User: The target is the Exo-beta-D-glucosaminidase Ig-fold domain-containing protein from bacteria, and the binder is an antibody Fv, numbered sequentially along each chain.

Target: MKHSRLKSSYKMKIANGRCLVDVVLKNTSRLIAFFNQLQFLNAEMQPVRPSFYTDNFFSLMPGEVKTVTIETAERNLAGGLILRIKGWNVETVTRKLK

Starting design: VH: QVQLQESGGGLVQPRGSLKLSCAASGFTFSSHNMNWVRQAPGKGLEWVARILNKEDNYATYYADSVRDRFTISRDDSQSMLYLQMNNLKTEDTGIYYCVRENNRDQLDYWGQGTTLTVSS VL: DIQLTQSPSSLAVSAGEKVTMNCKSSQNSLDSDDPSEPVAWYRQKPGQSPKLLIYWDDTRDSGVPDRFTGSGSGTDFTLTISSVQAEDLAVYYCKQRSESETFGGGTKLEIK

Structure prediction before any mutation:
């Protein structure tokens, strides 16, 4: 099965002890991108809990652009906050948020 | 101890074919994405191809310059990575590196390379 | 496709000096203010394979000395060596990943 990579960008805001991250995803392929998961991880690549997602485990049609907001405690930025994007037919991507 | 050992390079005429191999040891091969990166003599690095791990169903990606001519493949039971190269061109000349990818999407371990020369 | 332009193409410095080299990405962010993809830096000493130094813009790989510092914002990224040592003689490449992997053209560092 052919895989595609989602193109992504983000903006982070810190207010009231909370970290809010707006992640923009675009499916740049001609295939449906199935069951895409966004997840916050710490520097040890372990899930950051609690984290709140406006949507998750969604599919994207070819060319579709989607924004997901993820919220966690500001203290979780210490030591590094990692975003992982993973999908059934999409290459996994990790990046450090700053 | 992570090791990546490339082999199979040599001298080939234009439009010829050659298959490169890379033997991996010292890590769980089936859990890592693998890449080929090349370097023409006296030039910079050029990414060639990637094959994803078992979890990602061995999906493949290619640079535009090699798409439809090169095929990346792997054999997890033997911990081997391959690059089948067809319809070779003189611009394919260079050192070919077998490269491991880690769980942070980085090309974190590189073999010593094997040399391909395409000349008439 | 992304293009990475490295500058300078080469430079020579004395041991102990500070070196800054640049990588500029042609990448357009999905959001106009931030890059969508992180940058990594590789060192290739003469006759050797490349070695990962920095990833995620500013994170040092394990075992990389702290004199190596990565930074960047937007489409502009830098690698800084705070006090160059003789073993730092190498070509340095930046790299960015999108649908493919793109390397910059390299910066050759020589020690006077």
């Amino acid at each position: 099965m052919k895989h595609s990579r989602l193109k992504s960008s983000y903006k982070m805001k810190i207010a009231n002890g909370r970290c809010l991250v707006d992640v923009v995803l675009k499916n740049t392929s001609r295939l449906i991108a199935f069951f895409n998961q966004l997840q916050f991880l710490n520097a040890e690549m372990q899930p950051v809990r609690p984290s709140f997602y406006t949507d998750n485990f969604f599919s994207l049609m070819p060319g579709e652009v989607k924004t997901v907001t993820i919220e966690t405690a500001e203290r979780n930025l210490a030591g590094g906050l990692i975003l992982r994007i993973k999908g059934w037919n999409v290459e996994t991507v990790t990046r450090k948020l700053k | 101890q992570v090791q990546l050992q490339e082999s199979g390079g040599g001298l080939v005429q234009p439009r010829g074919s050659l298959k490169l191999s890379c033997a991996a040891s010292g890590f769980t091969f089936s859990s890592h994405n693998m890449n080929w990166v090349r370097q023409a003599p006296g030039k910079g690095l050029e990414w060639v191809a990637r094959i994803l791990n078992k979890e990602d169903n061995y999906a493949t990606y290619y640079a535009d310059s090699v798409r439809d001519r090169f095929t990346i493949s792997r054999d997890d039971s033997q911990s081997m990575l391959y690059l089948q190269m067809n319809n070779l061109k003189t611009e394919d000349t260079g050192i070919y590196y077998c490269v491991r990818e880690n769980n942070r999407d980085q090309l974190d371990y590189w073999g010593q390379g094997t040399t391909l020369t395409v000349s008439s | 496709d992304i293009q990475l332009t490295q500058s300078p193409s080469s430079l020579a410095v004395s041991a102990g000096e500070k070196v800054t080299m640049n990588c500029k990405s042609s990448q357009n962010s999905l959001d106009s203010d931030d890059p969508s993809e992180p940058v990594a830096w590789y060192r290739q000493k003469p006759g050797q394979s490349p070695k990962l130094l920095i990833y995620w813009d500013d994170t040092r790989d394990s075992g990389v000395p702290d004199r190596f510092t990565g930074s960047g914002s937007g489409t502009d990224f830098t690698l800084t060596i705070s006090s160059v040592q003789a073993e730092d003689l190498a070509v340095y490449y930046c790299k960015q990943r999108s649908e493919s992997e793109t390397f910059g053209g390299g910066t050759k560092l020589e020690i006077k």

Expert: All structures and binding effects here are computational predictions, not experimental measurements.

User: What happens in the first trial, H:Asp105His?

Expert: H:Asp105, in CDR-H3, rests against target Val93 and Thr94 and hydrogen-bonds to Thr94's backbone and side chain. The mutant scores level with the starting design, which remains the incumbent. Histidine lies against Thr92 and Thr94 without those hydrogen bonds. Its new packing, or a salt bridge that appears between L:Glu99 and target Arg5, may compensate.

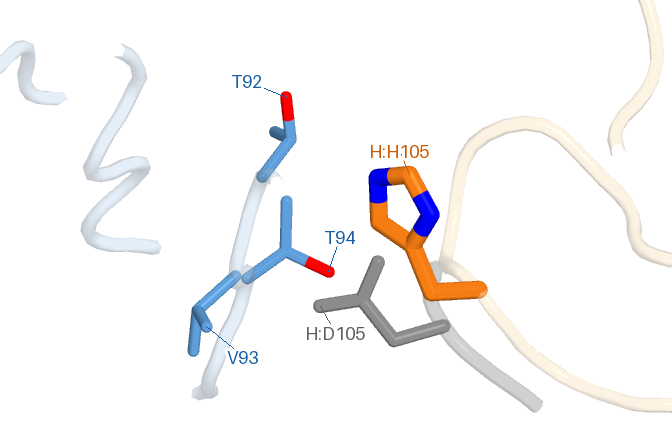
H:Asp105His beside target Thr92, Val93 and Thr94, with the old side chain gray, the new one orange and target residues blue. Throughout, dashed lines are the polar contacts of just the one model drawn; some don't hold up in repeat predictions, and the text doesn't count them.

User: What about L:Leu30Tyr/L:Glu37Tyr, in CDR-L1?

Expert: L:Leu30 contacts target Lys7, Ser8, Ser9, Val24 and Lys26, while L:Glu37 forms a salt bridge with Arg5. Predicted binding is essentially unchanged, and the pair is not kept. L:Tyr30 makes no lasting contact, and L:Tyr37 only grazes Lys7, Ser8 and Arg95, which suggests the original contacts are dispensable.

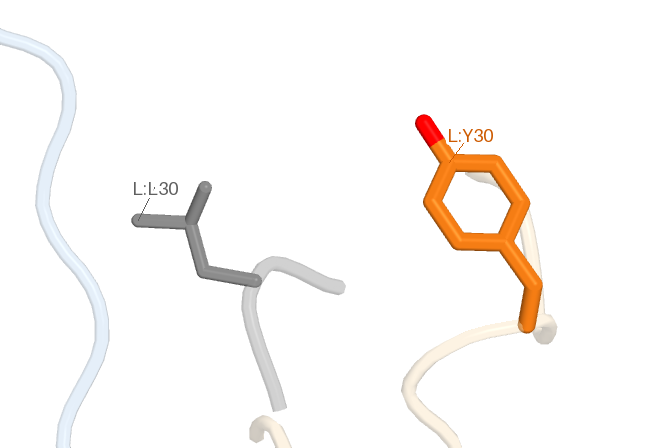
L:Leu30Tyr, with the old binder overlaid on the new pose and no target residue near enough to draw.

User: And H:Arg104Trp/L:Ser36Leu?

Expert: H:Arg104, in CDR-H3, hydrogen-bonds to the backbone of target Ala43, lies against Met45 and bonds to Thr94 through its own backbone. The backbone of L:Ser36 bonds to target Arg95. This variant scores far below the incumbent and is dropped. No reliable binding pose emerges. Tryptophan may be unable to mimic arginine's flexible, polar reach, but either mutation could be responsible.

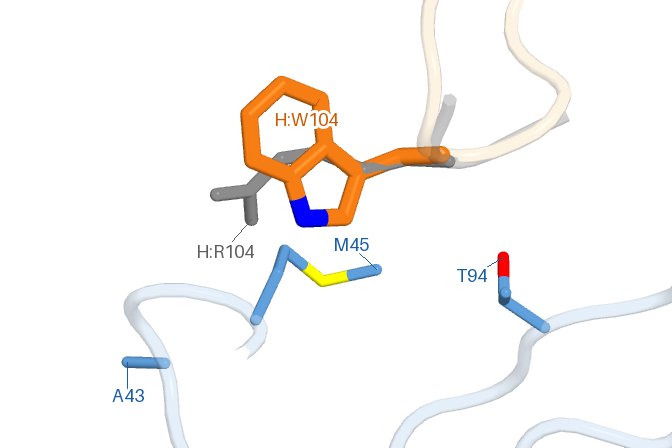
H:Arg104Trp overlaid on the earlier design's pose, with target Ala43, Met45 and Thr94.

User: How does H:Asp56Pro/L:Asn28Arg fare?

Expert: H:Asp56, in CDR-H2, only brushes target His3 and Thr92, and L:Asn28, in CDR-L1, brushes Lys7. The result is about even, so the incumbent stays. Neither new residue holds a contact, and the salt bridge from H:Glu55 to target Lys86 disappears. These positions probably contribute little in this design.

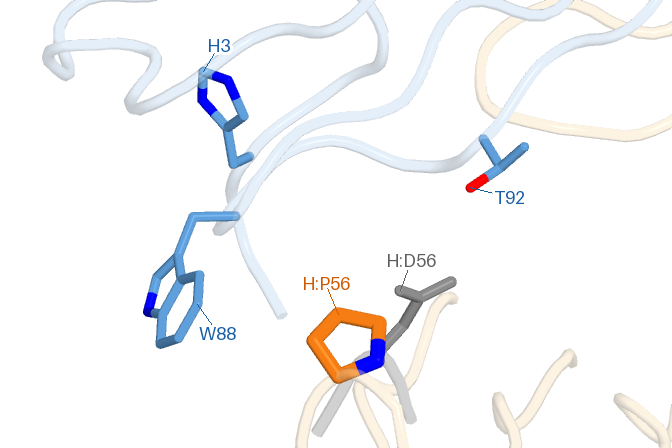
H:Asp56Pro with target His3, Trp88 and Thr92.

User: What does H:Asp105Gln do?

Expert: This again replaces the aspartate that contacts target Val93 and hydrogen-bonds to Thr94. Predicted binding is stronger, making this the new incumbent. Glutamine preserves the bonds to Thr94's backbone and side chain while resting against Thr92 and Val93. A longer, neutral amide probably suits this strand edge because it keeps the bonding that histidine loses without placing a charge there.

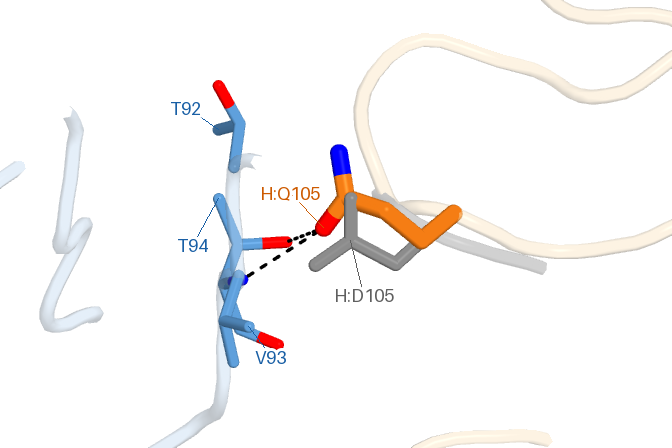
H:Asp105Gln beside target Thr92, Val93 and Thr94.

User: What follows from H:Asn103His/L:Ser36Gly?

Expert: H:Asn103, in CDR-H3, lightly touches target Met45 and Thr94, and L:Ser36 has its backbone bond to Arg95. The pair is predicted to destabilize the complex greatly and is discarded. Glycine keeps the Arg95 bond and histidine still grazes Met45, but L:Trp56 loses its packing and hydrogen bond at target Thr94. A looser CDR-L1 or a shifted CDR-H3 could be the cause, and this trial cannot separate them.

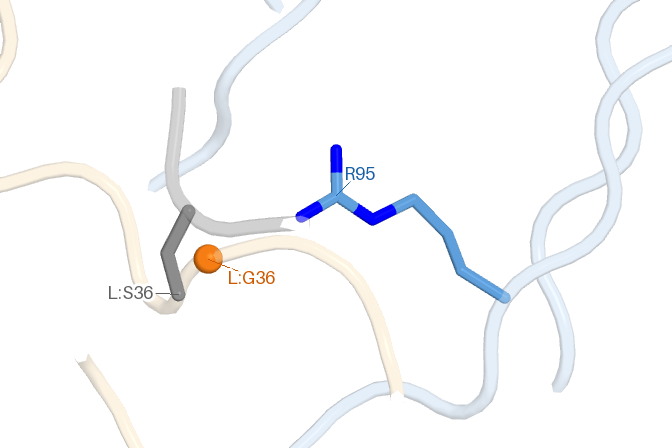
L:Ser36Gly beside target Arg95.

User: And H:Ser31Asp/H:Asn57His, in CDR-H1 and CDR-H2?

Expert: Neither original residue has a consistent target contact. The variant scores above the incumbent and replaces it. H:His57 now lies against target Met1, H:Asp31 remains out of contact, and H:Glu101 no longer sits close to the like-charged target Glu91. Added packing and reduced repulsion may both help, though neither mutation can be credited alone.

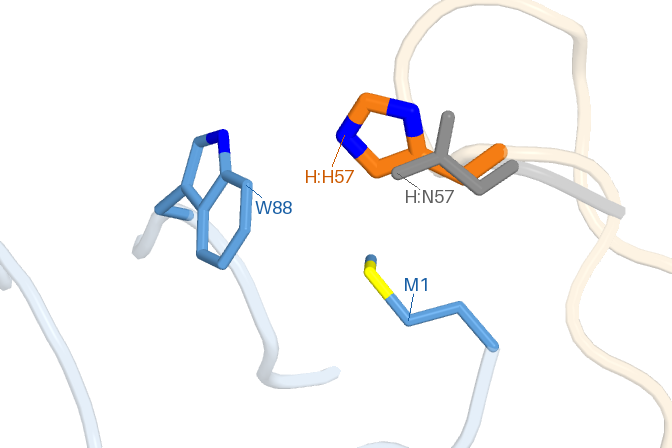
H:Asn57His with target Met1 and Trp88.

User: What about H:Ala59Asn?

Expert: This CDR-H2 alanine sits against target His3. With asparagine, predicted binding is weaker, so alanine stays. The His3 contact survives, and H:Tyr61 even gains a hydrogen bond to His3, so the contacts do not explain the decline.

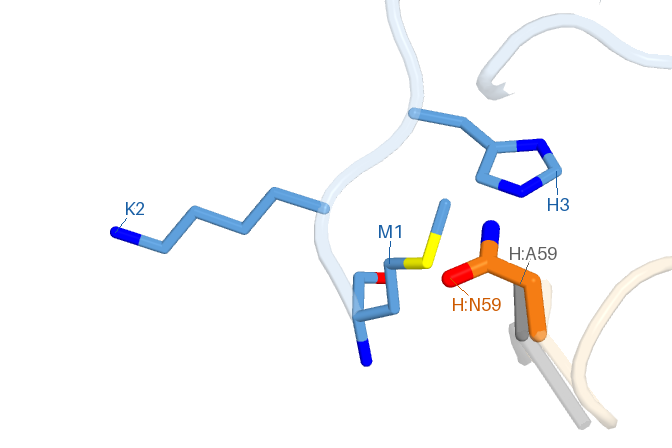
H:Ala59Asn near target Met1, Lys2 and His3.

User: How does L:Trp56Thr turn out?

Expert: L:Trp56, in CDR-L2, spreads across target Ile82, Thr94, Arg95 and Lys96 and hydrogen-bonds to Thr94's backbone. Threonine scores far below the incumbent and is rejected. The model finds no dependable pose. A small side chain presumably cannot replace the indole, which offers both a broad packing surface and a hydrogen-bond donor.

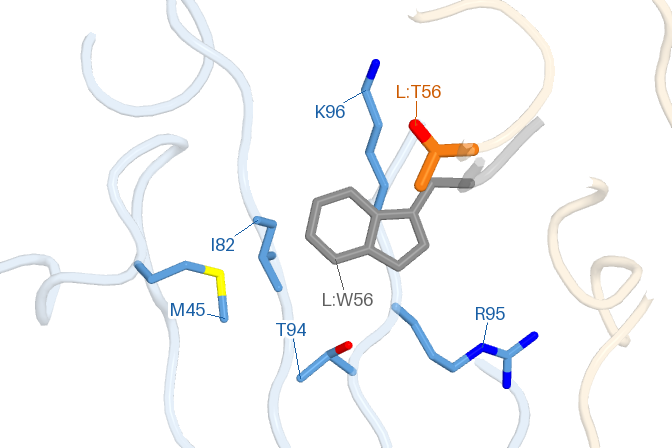
L:Trp56Thr with target Met45, Ile82, Thr94, Arg95 and Lys96.

User: And L:Ser36Pro?

Expert: The serine reaches target Arg95 through its backbone. Predicted binding holds steady, and the incumbent is retained. Proline keeps that bond, although L:Asp31 loses its salt bridge to target Lys11. The serine hydroxyl therefore seems unnecessary.

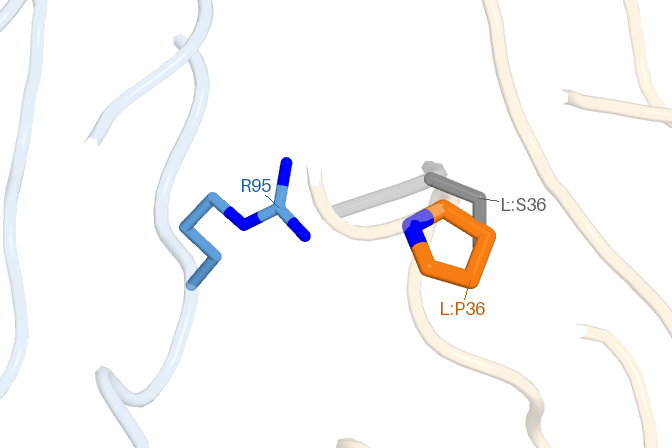
L:Ser36Pro beside target Arg95.

User: What happens with H:Gln105Asp?

Expert: The glutamine contacts target Thr92 and Val93 and hydrogen-bonds to Thr94. Restoring aspartate is predicted to destabilize the complex, so glutamine remains. Aspartate still bonds to Thr94 but no longer reaches Thr92. L:Trp56 also loses its hold on Thr94, and H:Glu101 is again near target Glu91. This supports the inference that length and neutrality matter here.

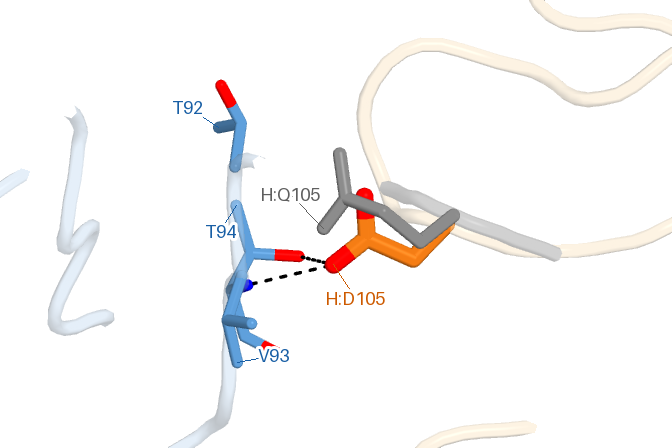
H:Gln105Asp beside target Thr92, Val93 and Thr94.

User: What about L:Ser98Gly, in CDR-L3?

Expert: In the incumbent, this serine only skims target Glu91. The two designs score alike, and glycine is not adopted. It makes just a glancing contact with Arg5, so the serine side chain seems to add little.

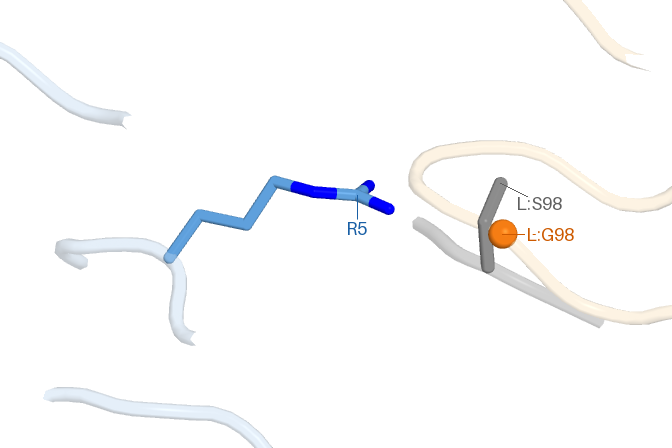
L:Ser98Gly near target Arg5.

User: And L:Ser98Asp?

Expert: This replaces the same serine, with its faint contact to target Glu91. The mutation is predicted to stabilize the complex and joins the incumbent. Aspartate forms salt bridges with target Arg5 and Lys7, and its backbone hydrogen-bonds to Arg5. A carboxylate likely complements this basic patch in a way that serine and glycine cannot.

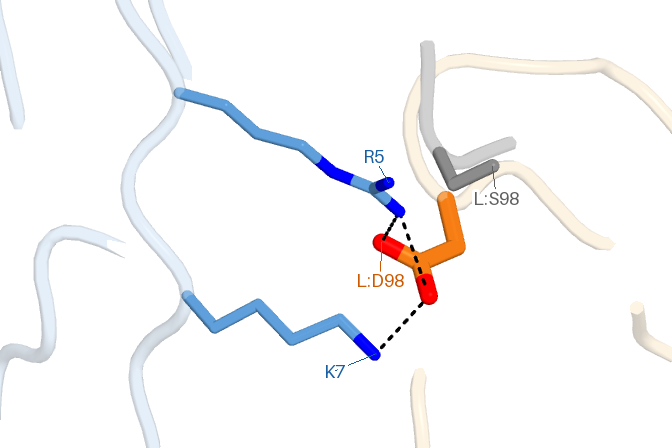
L:Ser98Asp with target Arg5 and Lys7.

User: How does H:Asp56Glu/L:Ser36Pro compare?

Expert: H:Asp56 now has a backbone hydrogen bond to target His3, and L:Ser36 has its own to Arg95. The pair scores on a par with the incumbent and is not carried forward. Both bonds persist, and glutamate adds hydrogen bonds to target Thr92. Meanwhile L:Pro38 loses contact with Arg95 and L:Gly72 with Lys98, so gains and losses may cancel.

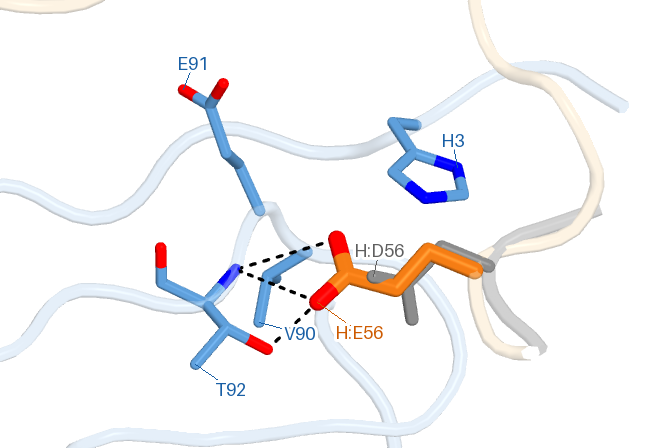
H:Asp56Glu with target His3, Val90, Glu91 and Thr92.

User: What does L:Asp31Glu do?

Expert: This CDR-L1 aspartate forms a salt bridge with target Lys11. Predicted binding shows no real change, so aspartate stays. Glutamate makes no persistent contact, suggesting that this bridge contributes little.

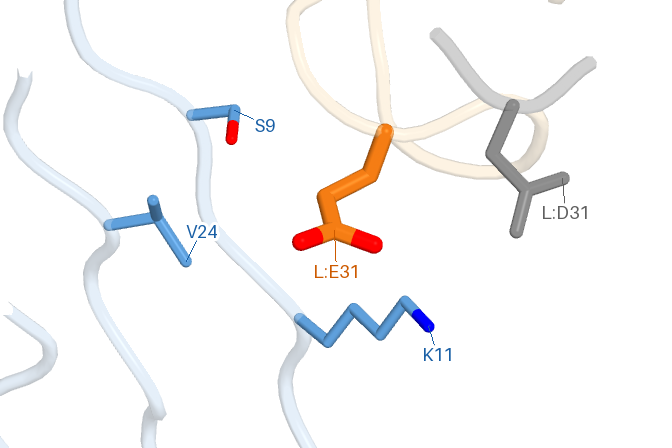
L:Asp31Glu near target Ser9, Lys11 and Val24.

User: And H:Leu52Phe/L:Thr59Val?

Expert: H:Leu52, in CDR-H2, rests against target Glu91, and L:Thr59, in CDR-L2, hydrogen-bonds to Lys96. The variant scores below the incumbent and is set aside. Phenylalanine contacts His3 as well as Glu91, while H:Tyr61 shifts from Glu91 to His3. Valine, lacking a hydroxyl, only grazes Lys96. Crowding near Glu91 or the lost hydrogen bond could account for the drop.

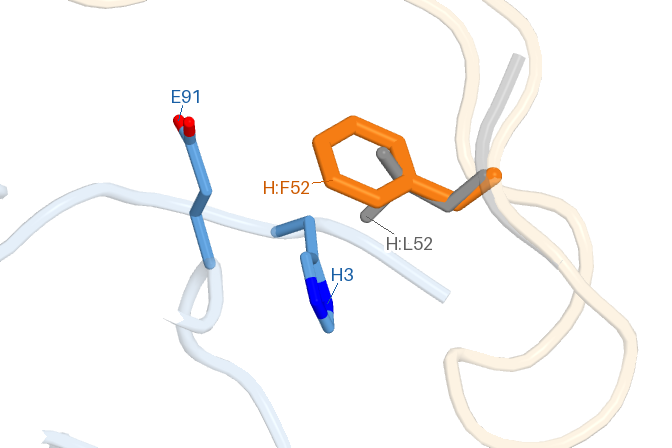
H:Leu52Phe with target His3 and Glu91.

User: Which design is best overall?

Expert: The one carrying H:Ser31Asp/H:Asn57His/H:Asp105Gln/L:Ser98Asp. It scores far above the starting design, and its interface is predicted with confidence.

Final design: VH: QVQLQESGGGLVQPRGSLKLSCAASGFTFSDHNMNWVRQAPGKGLEWVARILNKEDHYATYYADSVRDRFTISRDDSQSMLYLQMNNLKTEDTGIYYCVRENNRQQLDYWGQGTTLTVSS VL: DIQLTQSPSSLAVSAGEKVTMNCKSSQNSLDSDDPSEPVAWYRQKPGQSPKLLIYWDDTRDSGVPDRFTGSGSGTDFTLTISSVQAEDLAVYYCKQRDESETFGGGTKLEIK

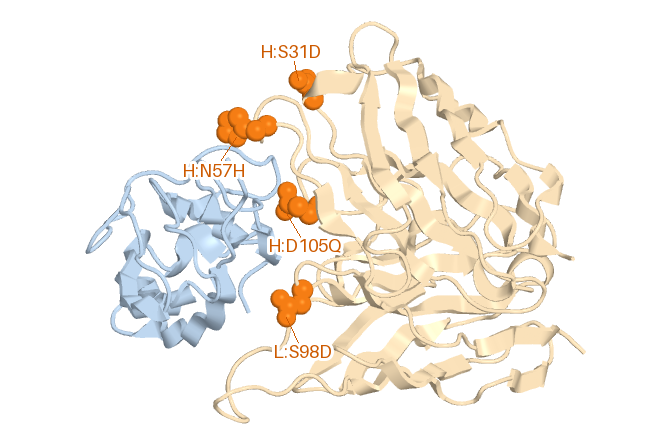
The whole final complex, with the target pale blue, the binder pale orange and side chains that differ from the start shown as orange spheres.

User: What does this target want from a binder?

Expert: The predictions favor a firm hold on the target stretch from Thr92 to Lys96. That calls for a broad aromatic at L:56, where tryptophan covers Ile82 and Thr94 through Lys96, and a long, neutral hydrogen-bonding side chain at H:105, where glutamine engages Thr92 through Thr94. H:Arg104 bonds to the same stretch and reaches Ala43 and Met45, though its importance is not isolated.

Around this core, the predictions favor complementary charges, most clearly aspartate at L:98 facing target Arg5 and Lys7. The final model also pairs H:Arg50 and L:Arg97 with target Glu91, H:Glu55 with Lys86, L:Asp58 with Lys96 and L:Asp57 with Lys98. H:His57, adopted together with H:Asp31, ends up against target Trp88.

They disfavor shrinking L:Trp56 to threonine, returning H:105 to aspartate and enlarging H:Ala59 to asparagine. The pairs H:Arg104Trp/L:Ser36Leu, H:Asn103His/L:Ser36Gly and H:Leu52Phe/L:Thr59Val are also best avoided, with the responsible mutation unresolved in each. Extra contacts alone do not guarantee stronger predicted binding.